Antibody Fv mutants against a Sulfoacidibacillus stress-response A/B barrel domain-containing protein

Target sequence (possibly a single domain of the protein): MVEHVVLIKWKADVSEAEKQHLLESLKALRDQIEGIQELRVGHNFSARSLGYDAGLVVTFADVESLSSYGPHPLHQKVAVRLNQAADLLALDFHPL

Starting Fv: VH: EVQLVQSGPEVKKPGASIKVSCRASGYTFEYYGLTWVRQAPGQGLEWMGWIFGGSGTTNSAQKFQGRVTMTTDTSTSTAYMEVRSLRSDDTAVYYCARRSLATRNRPAHDYWGQGTLVTVSS VL: DIVMTQSPLSLPVTLGQPASISCRSSRGLSYSNGNASLNWFQQRPGQSPRRLIHNLSNRLSGVPDRFSGSGSRTDFTLKISRVEAEDVGVYYCMQSDEFPLTFGQGTKVEIK

The two are predicted to dock like this:
Amino acid sequence: MVEHVVLIKWKADVSEAEKQHLLESLKALRDQIEGIQELRVGHNFSARSLGYDAGLVVTFADVESLSSYGPHPLHQKVAVRLNQAADLLALDFHPL
Amino acid sequence: EVQLVQSGPEVKKPGASIKVSCRASGYTFEYYGLTWVRQAPGQGLEWMGWIFGGSGTTNSAQKFQGRVTMTTDTSTSTAYMEVRSLRSDDTAVYYCARRSLATRNRPAHDYWGQGTLVTVSS
Amino acid sequence: DIVMTQSPLSLPVTLGQPASISCRSSRGLSYSNGNASLNWFQQRPGQSPRRLIHNLSNRLSGVPDRFSGSGSRTDFTLKISRVEAEDVGVYYCMQSDEFPLTFGQGTKVEIK
């Protein structure tokens, strides 16, 4: 079991329409890529966030499924645009 | 419909190299990883490594790093696994395998090649 | 590397009776909501292996419901509720929680 967490901090010149499009594109990956057990994306409402605006949490059954996710062409299509629009912080962990 | 067809059996001398092929059909090769597993005669299964079809990204067991190279050719939907500097204890059946996980419309599946016997003898 | 240790290594069984195979990991595997990155494989004589169970207890397509997996952390079990003649072969556990993926040494199931 692997949890993949991505925190999203939008760059200053990104439109609200582009932000919404990218978050919806991330949400759609749940149904497009095998090996995703759960995928949640949402807007931050916490003040203690160091300026991060949104979060993504993806649950994978194992390390092999996580390793297939990153290079997957459908994920890369979204990831390229997301990296251009935001500063990202990623964390992977095994639940205790 | 998904098939993994491996190259035929081979006999090699110590110090030679072997390149085993695994040709995939019936699915989008670039979307899946392939696993290489070997089994020495009368022995258990040993995981060798994994390669992603689209990018060629790999992970391999440390005992094989330095002697084993895994590659893909997306134009032919074929994975390759090369073992260099063969030793007699590399005599084994070599398998490729591909996994799919359950979807809303399909239960999980597992697909294996037929195996490739590589015999290393003087 | 996580070492997977199976017991017994040889398991003579009686048709129609239950059978149980144990697998122990050298480190705790992640466990959440009845899920862990533990797999079970079957290899019938002269055939390629096939995965029976993934994610601790989830049967793959075409696997009979007489096969069940359970366990947590370091101790895992494959059960066959009623052994059939076609169940003869070698069974392997495998962890997929971290690279390198590692198999147990196998349990040979044969009819008494």

The site centered on the target's A61–S68 stretch, including the acidic D62 and E64. Around it lay the R30–E38 segment, the P71–L74 patch, and the terminal region of M1 and H94–L96. Binder residues are labeled heavy-chain or light-chain and are numbered sequentially along each chain, not by an antibody scheme. None of these binders was made or assayed, so all structures and binding effects are predictions.

1. Light-chain S30L/N55K was predicted to bind more weakly than the starting design, which remained the running best. In CDR-L1, light-chain S30 had hydrogen-bonded to the target's M1 backbone and rested against H94 and P95, whereas leucine found no lasting contact. Light-chain position 55 stayed peripheral. Losing the small polar serine seemed the likelier cause, although the mutations were not separated.

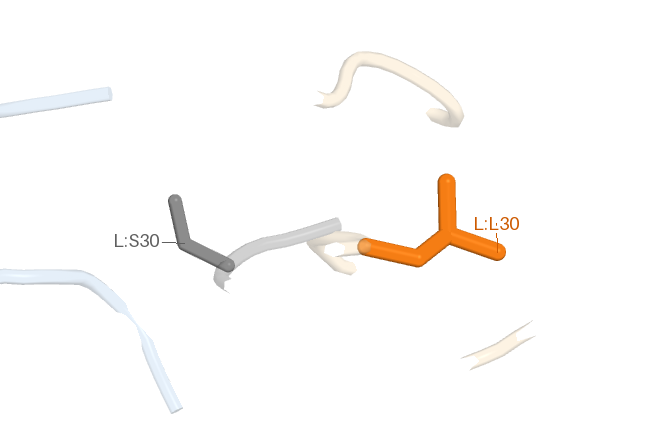
Light-chain S30L, with the old binder overlaid on the new pose, the old side chain gray and the new one orange; target residues, blue in other close-ups, are too distant to appear. Each close-up shows one of several predicted models, with close polar atoms joined by dashes; the text follows the consensus of the predictions, so the two can differ.

2. With light-chain S30D/S37G, computed binding went down sharply. The aspartate hydrogen-bonded to target H94 but gave up M1 and P95. The glycine lost the serine's hydrogen bonds to the target's M1 and A61 backbones, along with its packing against D62. Adding negative charge near an acidic site and removing the side chain beside D62 may both have contributed.

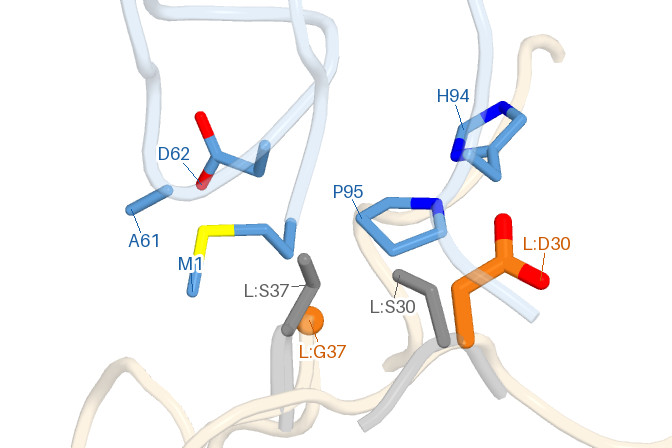
Light-chain S30D/S37G with target M1, A61, D62, H94 and P95.

3. Heavy-chain Y32S/F52V with light-chain N35F was expected to be a much weaker binder. Heavy-chain F52 had covered target S68, P71 and H72, while valine reached only P71. Heavy-chain S32 lost the tyrosine's hold on target E34, though heavy-chain R98 formed a salt bridge there. Light-chain F35 still lay against target M1. The loss of broad aromatic surfaces from the heavy chain was a plausible explanation.

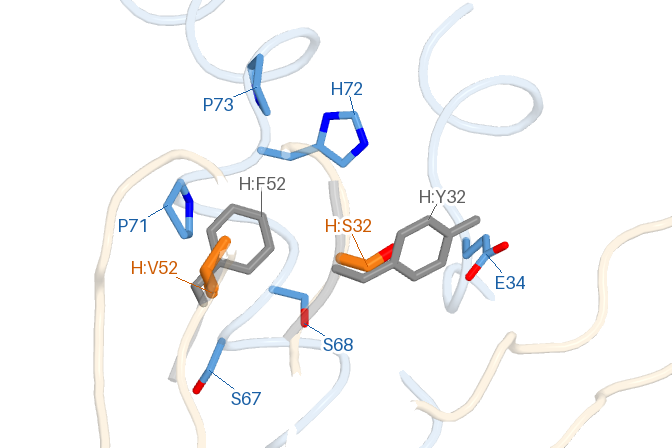
Heavy-chain Y32S/F52V with target E34, S67, S68 and P71–P73.

4. Predicted affinity was far lower for heavy-chain T103R/R104Y with light-chain F99V. In CDR-H3, position 103 shifted from target E34 to D31, and position 104 exchanged a salt bridge with D31 for packing against Q37 and E38. Heavy-chain R106 also lost its salt bridge to target E34. Light-chain F99 had sat against target V63 and S67, but valine only grazed V63. Poorer coverage of that helix could have mattered, as could the rearranged CDR-H3 contacts.

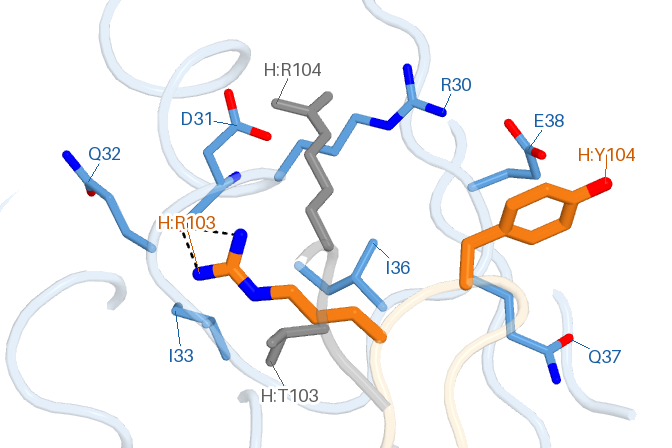
Heavy-chain T103R/R104Y with target R30–I33 and I36–E38.

5. Light-chain D97N was predicted to bind more tightly and became the running best. Asparagine kept this CDR-L3 residue's backbone hydrogen bond to target H94 but lost the aspartate's other bonds to M1 and H94. Meanwhile, light-chain S30 moved its hydrogen bond from the target's M1 backbone to that of P95. These contacts did not readily explain the gain, which may have come from removing a negative charge near an acidic surface.

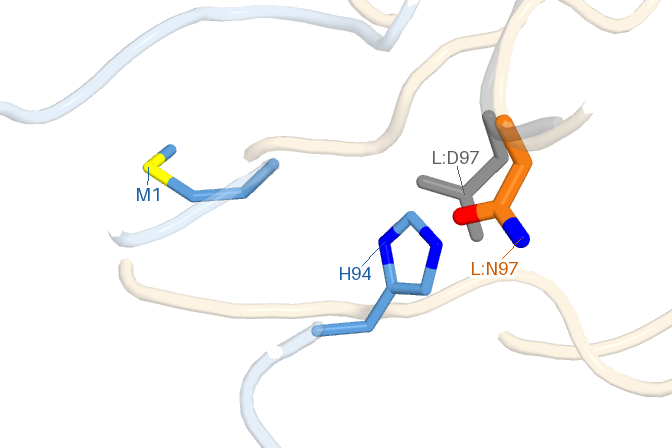
Light-chain D97N with target M1 and H94.

6. Light-chain S30V/S96H/E98I was predicted to be severely damaging. Light-chain S96 had hydrogen-bonded to target D62 and, backbone to backbone, to V63, whereas histidine merely leaned on D62. Valine lost the serine's bond to target P95, and isoleucine replaced a residue that had hardly reached the target. Bulkier side chains probably suited the close polar contacts of these serines poorly, but no single mutation could be blamed.

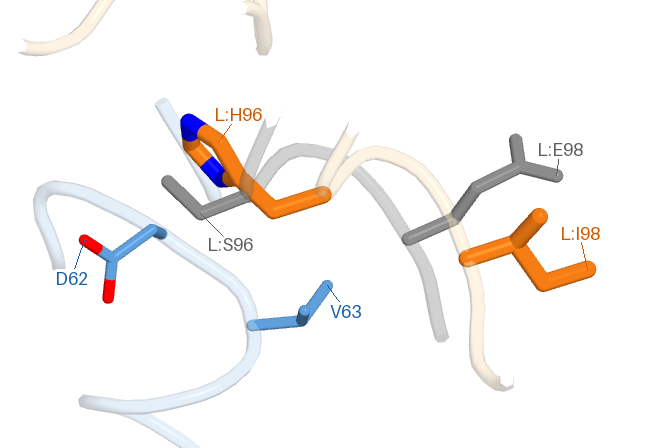
Light-chain S96H/E98I with target D62 and V63.

7. Heavy-chain T103S left computed binding about the same and was not kept. Threonine had packed against target E34, while serine only brushed E34–I36. Heavy-chain R106 lost its salt bridge to target E34, and heavy-chain L101 gained contact with target S65. The threonine's methyl group appeared to contribute little overall.

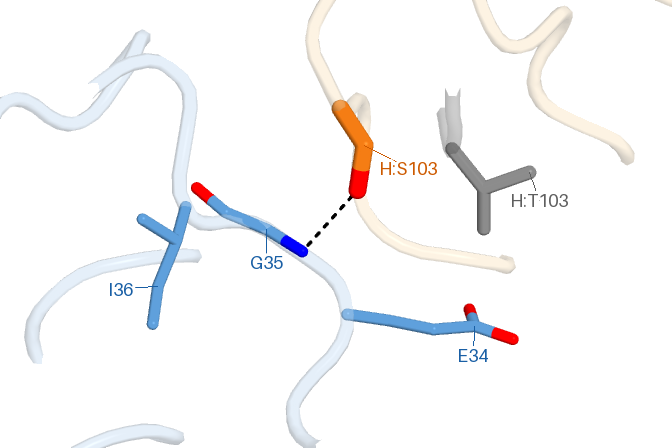
Heavy-chain T103S with target E34, G35 and I36.

8. Heavy-chain Y32H was predicted to be tolerated, with no gain to displace the running best. Histidine lost the tyrosine's hydrogen bond and most of its contact with target E34. In possible compensation, heavy-chain R98 formed a salt bridge to that glutamate, and the heavy-chain A102 backbone hydrogen-bonded to the backbone of target G35.

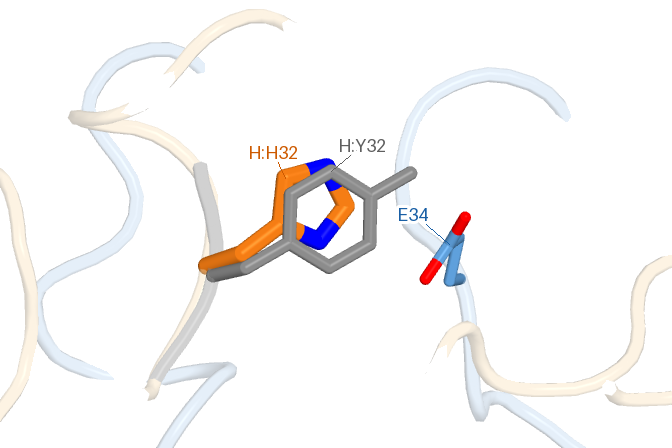
Heavy-chain Y32H with target E34.

9. Computed binding fell steeply for light-chain S37W/S96K/F99D. The original residues had gathered around target A61–V63 and S67. The mutant could not be placed reliably on the target, so its contacts were unknown. Crowding at the former serines and an acid replacing an aromatic ring near target E64 were both possible causes.

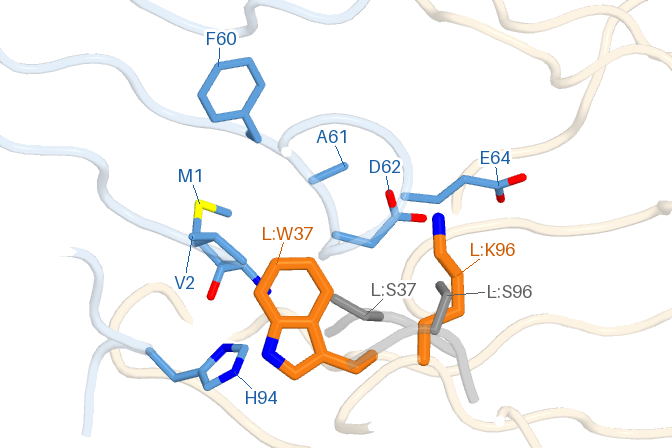
Light-chain S37W/S96K, overlaid on the earlier design's pose, with target M1, V2, F60–D62, E64 and H94.

10. Heavy-chain R99F with light-chain F99W was predicted to bind far more weakly. The heavy-chain arginine had formed salt bridges with target D62 and E64, and the light-chain phenylalanine had contacted target V63 and S67. No trustworthy pose emerged to show what replaced these contacts. A rigid hydrophobic ring might have fitted badly in the arginine's place between the acids, but this mutant could not establish that.

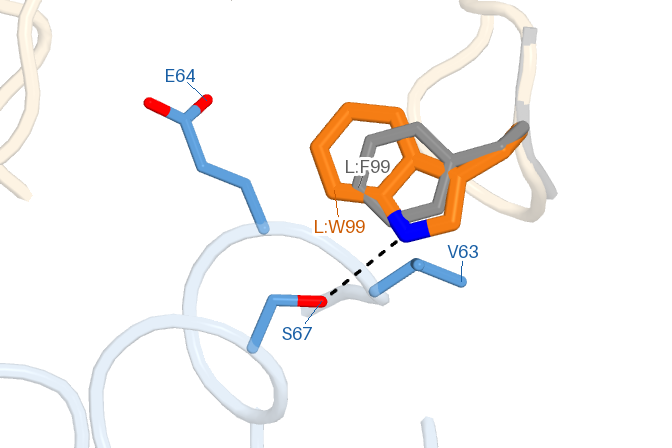
Light-chain F99W with target V63, E64 and S67.

11. Heavy-chain Y32H/A102P was predicted to be advantageous and joined light-chain D97N in the running best. Alanine had only skimmed target G35, whereas proline packed against A61 and made a backbone hydrogen bond to Q37. Histidine kept the hydrogen bond to target E34 this time, and heavy-chain R98 replaced heavy-chain R106 as that glutamate's salt-bridge partner. Since Y32H alone had been neutral, the gain pointed to proline, alone or together with histidine, perhaps through a stiffer CDR-H3.

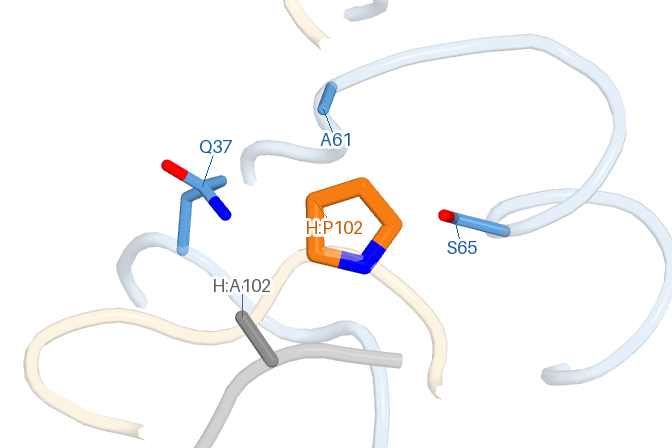
Heavy-chain A102P with target Q37, A61 and S65.

12. Heavy-chain T103S, now on the updated running best, left predicted affinity essentially unchanged and was not carried forward. Threonine and serine each hydrogen-bonded to the target's G35 backbone, suggesting that the hydroxyl they share was sufficient.

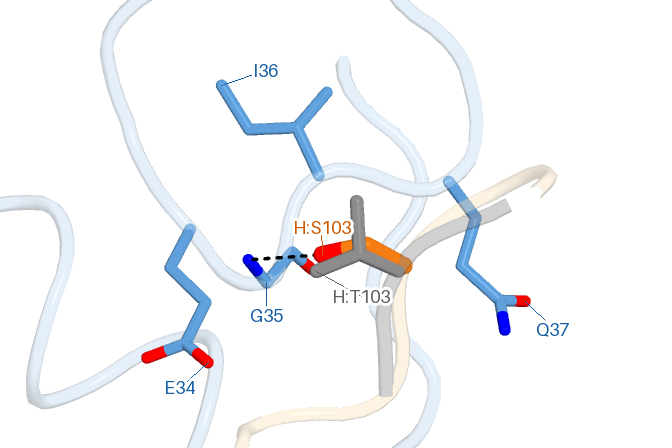
Heavy-chain T103S with target E34–Q37.

13. For heavy-chain T103S with light-chain S37A/F99W, computed binding went up, and all three mutations entered the running best. Tryptophan retained the phenylalanine's contacts with target V63 and S67, extended to E64, and hydrogen-bonded to S67. Alanine lost the bonds to the target's M1 and A61 backbones but, unlike the earlier glycine, stayed against D62. Heavy-chain S103 kept the bond to target G35 and had been neutral alone. The larger ring with its NH donor offered a likely explanation, though its effect was not separated from that of light-chain S37A. Its presence here also cast suspicion on heavy-chain R99F in mutant 10.

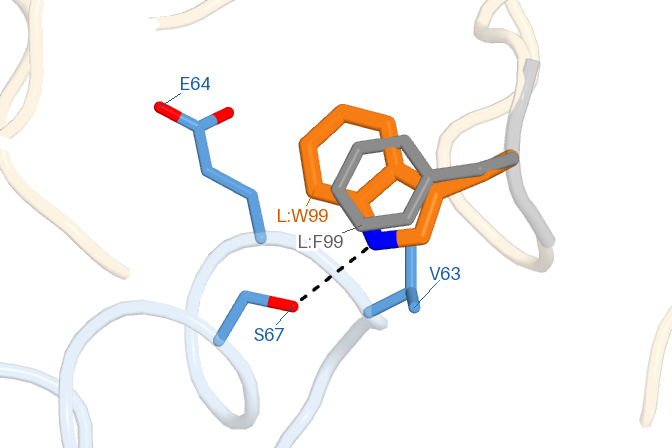
Light-chain F99W with target V63, E64 and S67.

14. Heavy-chain R104Y was expected to bind about as well as the running best, which stayed in place. Arginine had formed a salt bridge with target E38 but also sat near the positive R30. Tyrosine packed against target R30 and Q37, hydrogen-bonded to D31, and paired its backbone with that of I36. The lost attraction, relieved repulsion and new contacts seemed to balance.

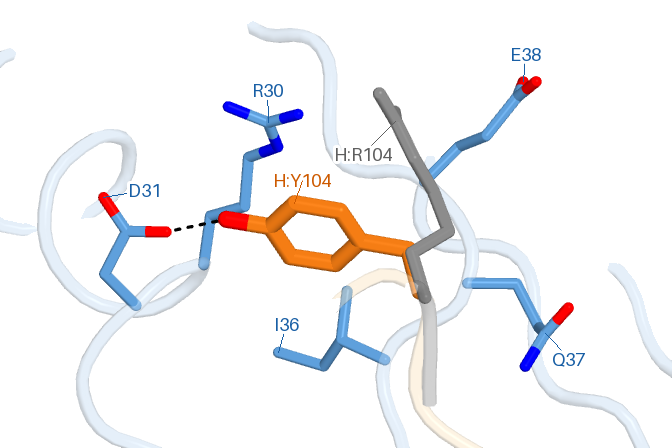
Heavy-chain R104Y with target R30, D31 and I36–E38.

15. Heavy-chain S55A with light-chain N97R/L101I had much lower predicted affinity. The model gave no dependable binding pose, so contacts could not explain the drop. Of the replaced residues, only light-chain N97 had made a firm contact, through its backbone to target H94. Arginine there was also the most drastic chemical change, making it a tentative suspect.

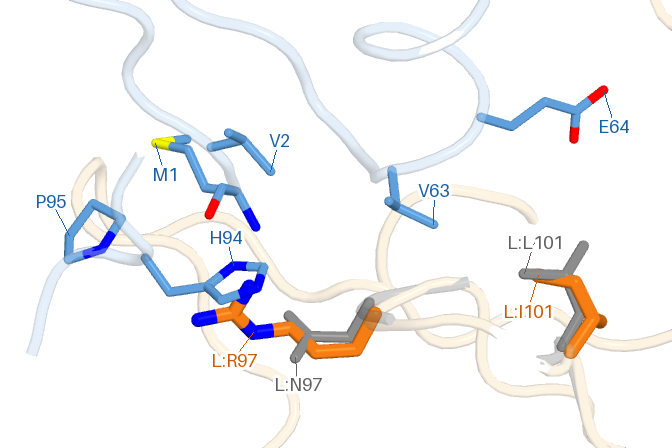
Light-chain N97R/L101I, overlaid on the earlier design's pose, with target M1, V2, V63, E64, H94 and P95.

16. Heavy-chain R99G made little difference to computed binding and was not adopted. The salt bridges to target D62 and E64 disappeared, and glycine made no stable contact, although heavy-chain P102 now reached target D62. The bridges apparently gave little net benefit, perhaps because burying charges costs their hydration. The drop in mutant 10 therefore more likely reflected the added phenylalanine than the missing arginine.

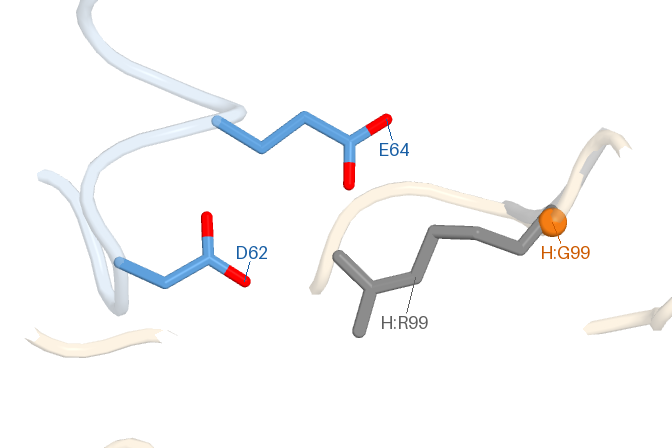
Heavy-chain R99G with target D62 and E64.

The best design overall was mutant 13, carrying heavy-chain Y32H/A102P/T103S and light-chain S37A/D97N/F99W. It was predicted to bind much more tightly than the starting Fv, with a confidently modeled interface.

Final Fv: VH: EVQLVQSGPEVKKPGASIKVSCRASGYTFEYHGLTWVRQAPGQGLEWMGWIFGGSGTTNSAQKFQGRVTMTTDTSTSTAYMEVRSLRSDDTAVYYCARRSLPSRNRPAHDYWGQGTLVTVSS VL: DIVMTQSPLSLPVTLGQPASISCRSSRGLSYSNGNAALNWFQQRPGQSPRRLIHNLSNRLSGVPDRFSGSGSRTDFTLKISRVEAEDVGVYYCMQSNEWPLTFGQGTKVEIK

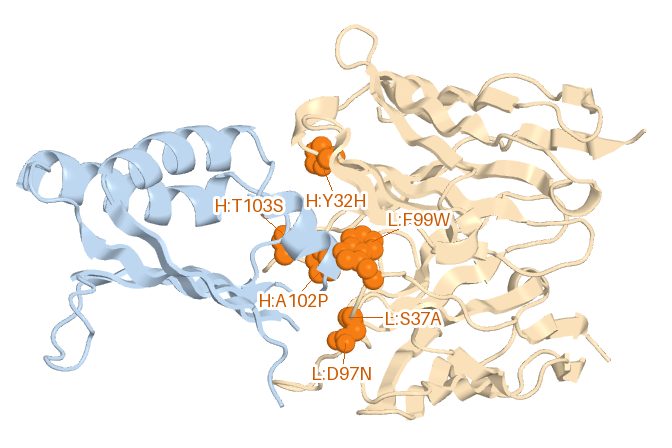
The final complex, with the target pale blue, the binder pale orange, and side chains that differ from the start as orange spheres.

Overall, the predictions favored aromatic coverage of the target's V63–L74 surface, supplied by light-chain W99 and heavy-chain Y31, W50 and F52, although Y31 and W50 were never varied. Near target M1, D62 and H94, they favored compact, uncharged side chains: light-chain S30, A37, S96 and N97. Along target E34–Q37, the preferred design placed heavy-chain H32 and R98 against the glutamate, while heavy-chain L101, P102 and S103 formed hydrogen bonds involving backbone atoms.

Some heavy-chain positions were permissive, with 103 accepting serine or threonine, 104 arginine or tyrosine, and 99 arginine or glycine. The predictions argued against replacing light-chain S30, adding bulk at light-chain 37, 96 or 97, shrinking the aromatics at heavy-chain 52 or light-chain 99, and placing phenylalanine at heavy-chain 99. Each of those cautions came from combined mutations, so the individual costs remained uncertain.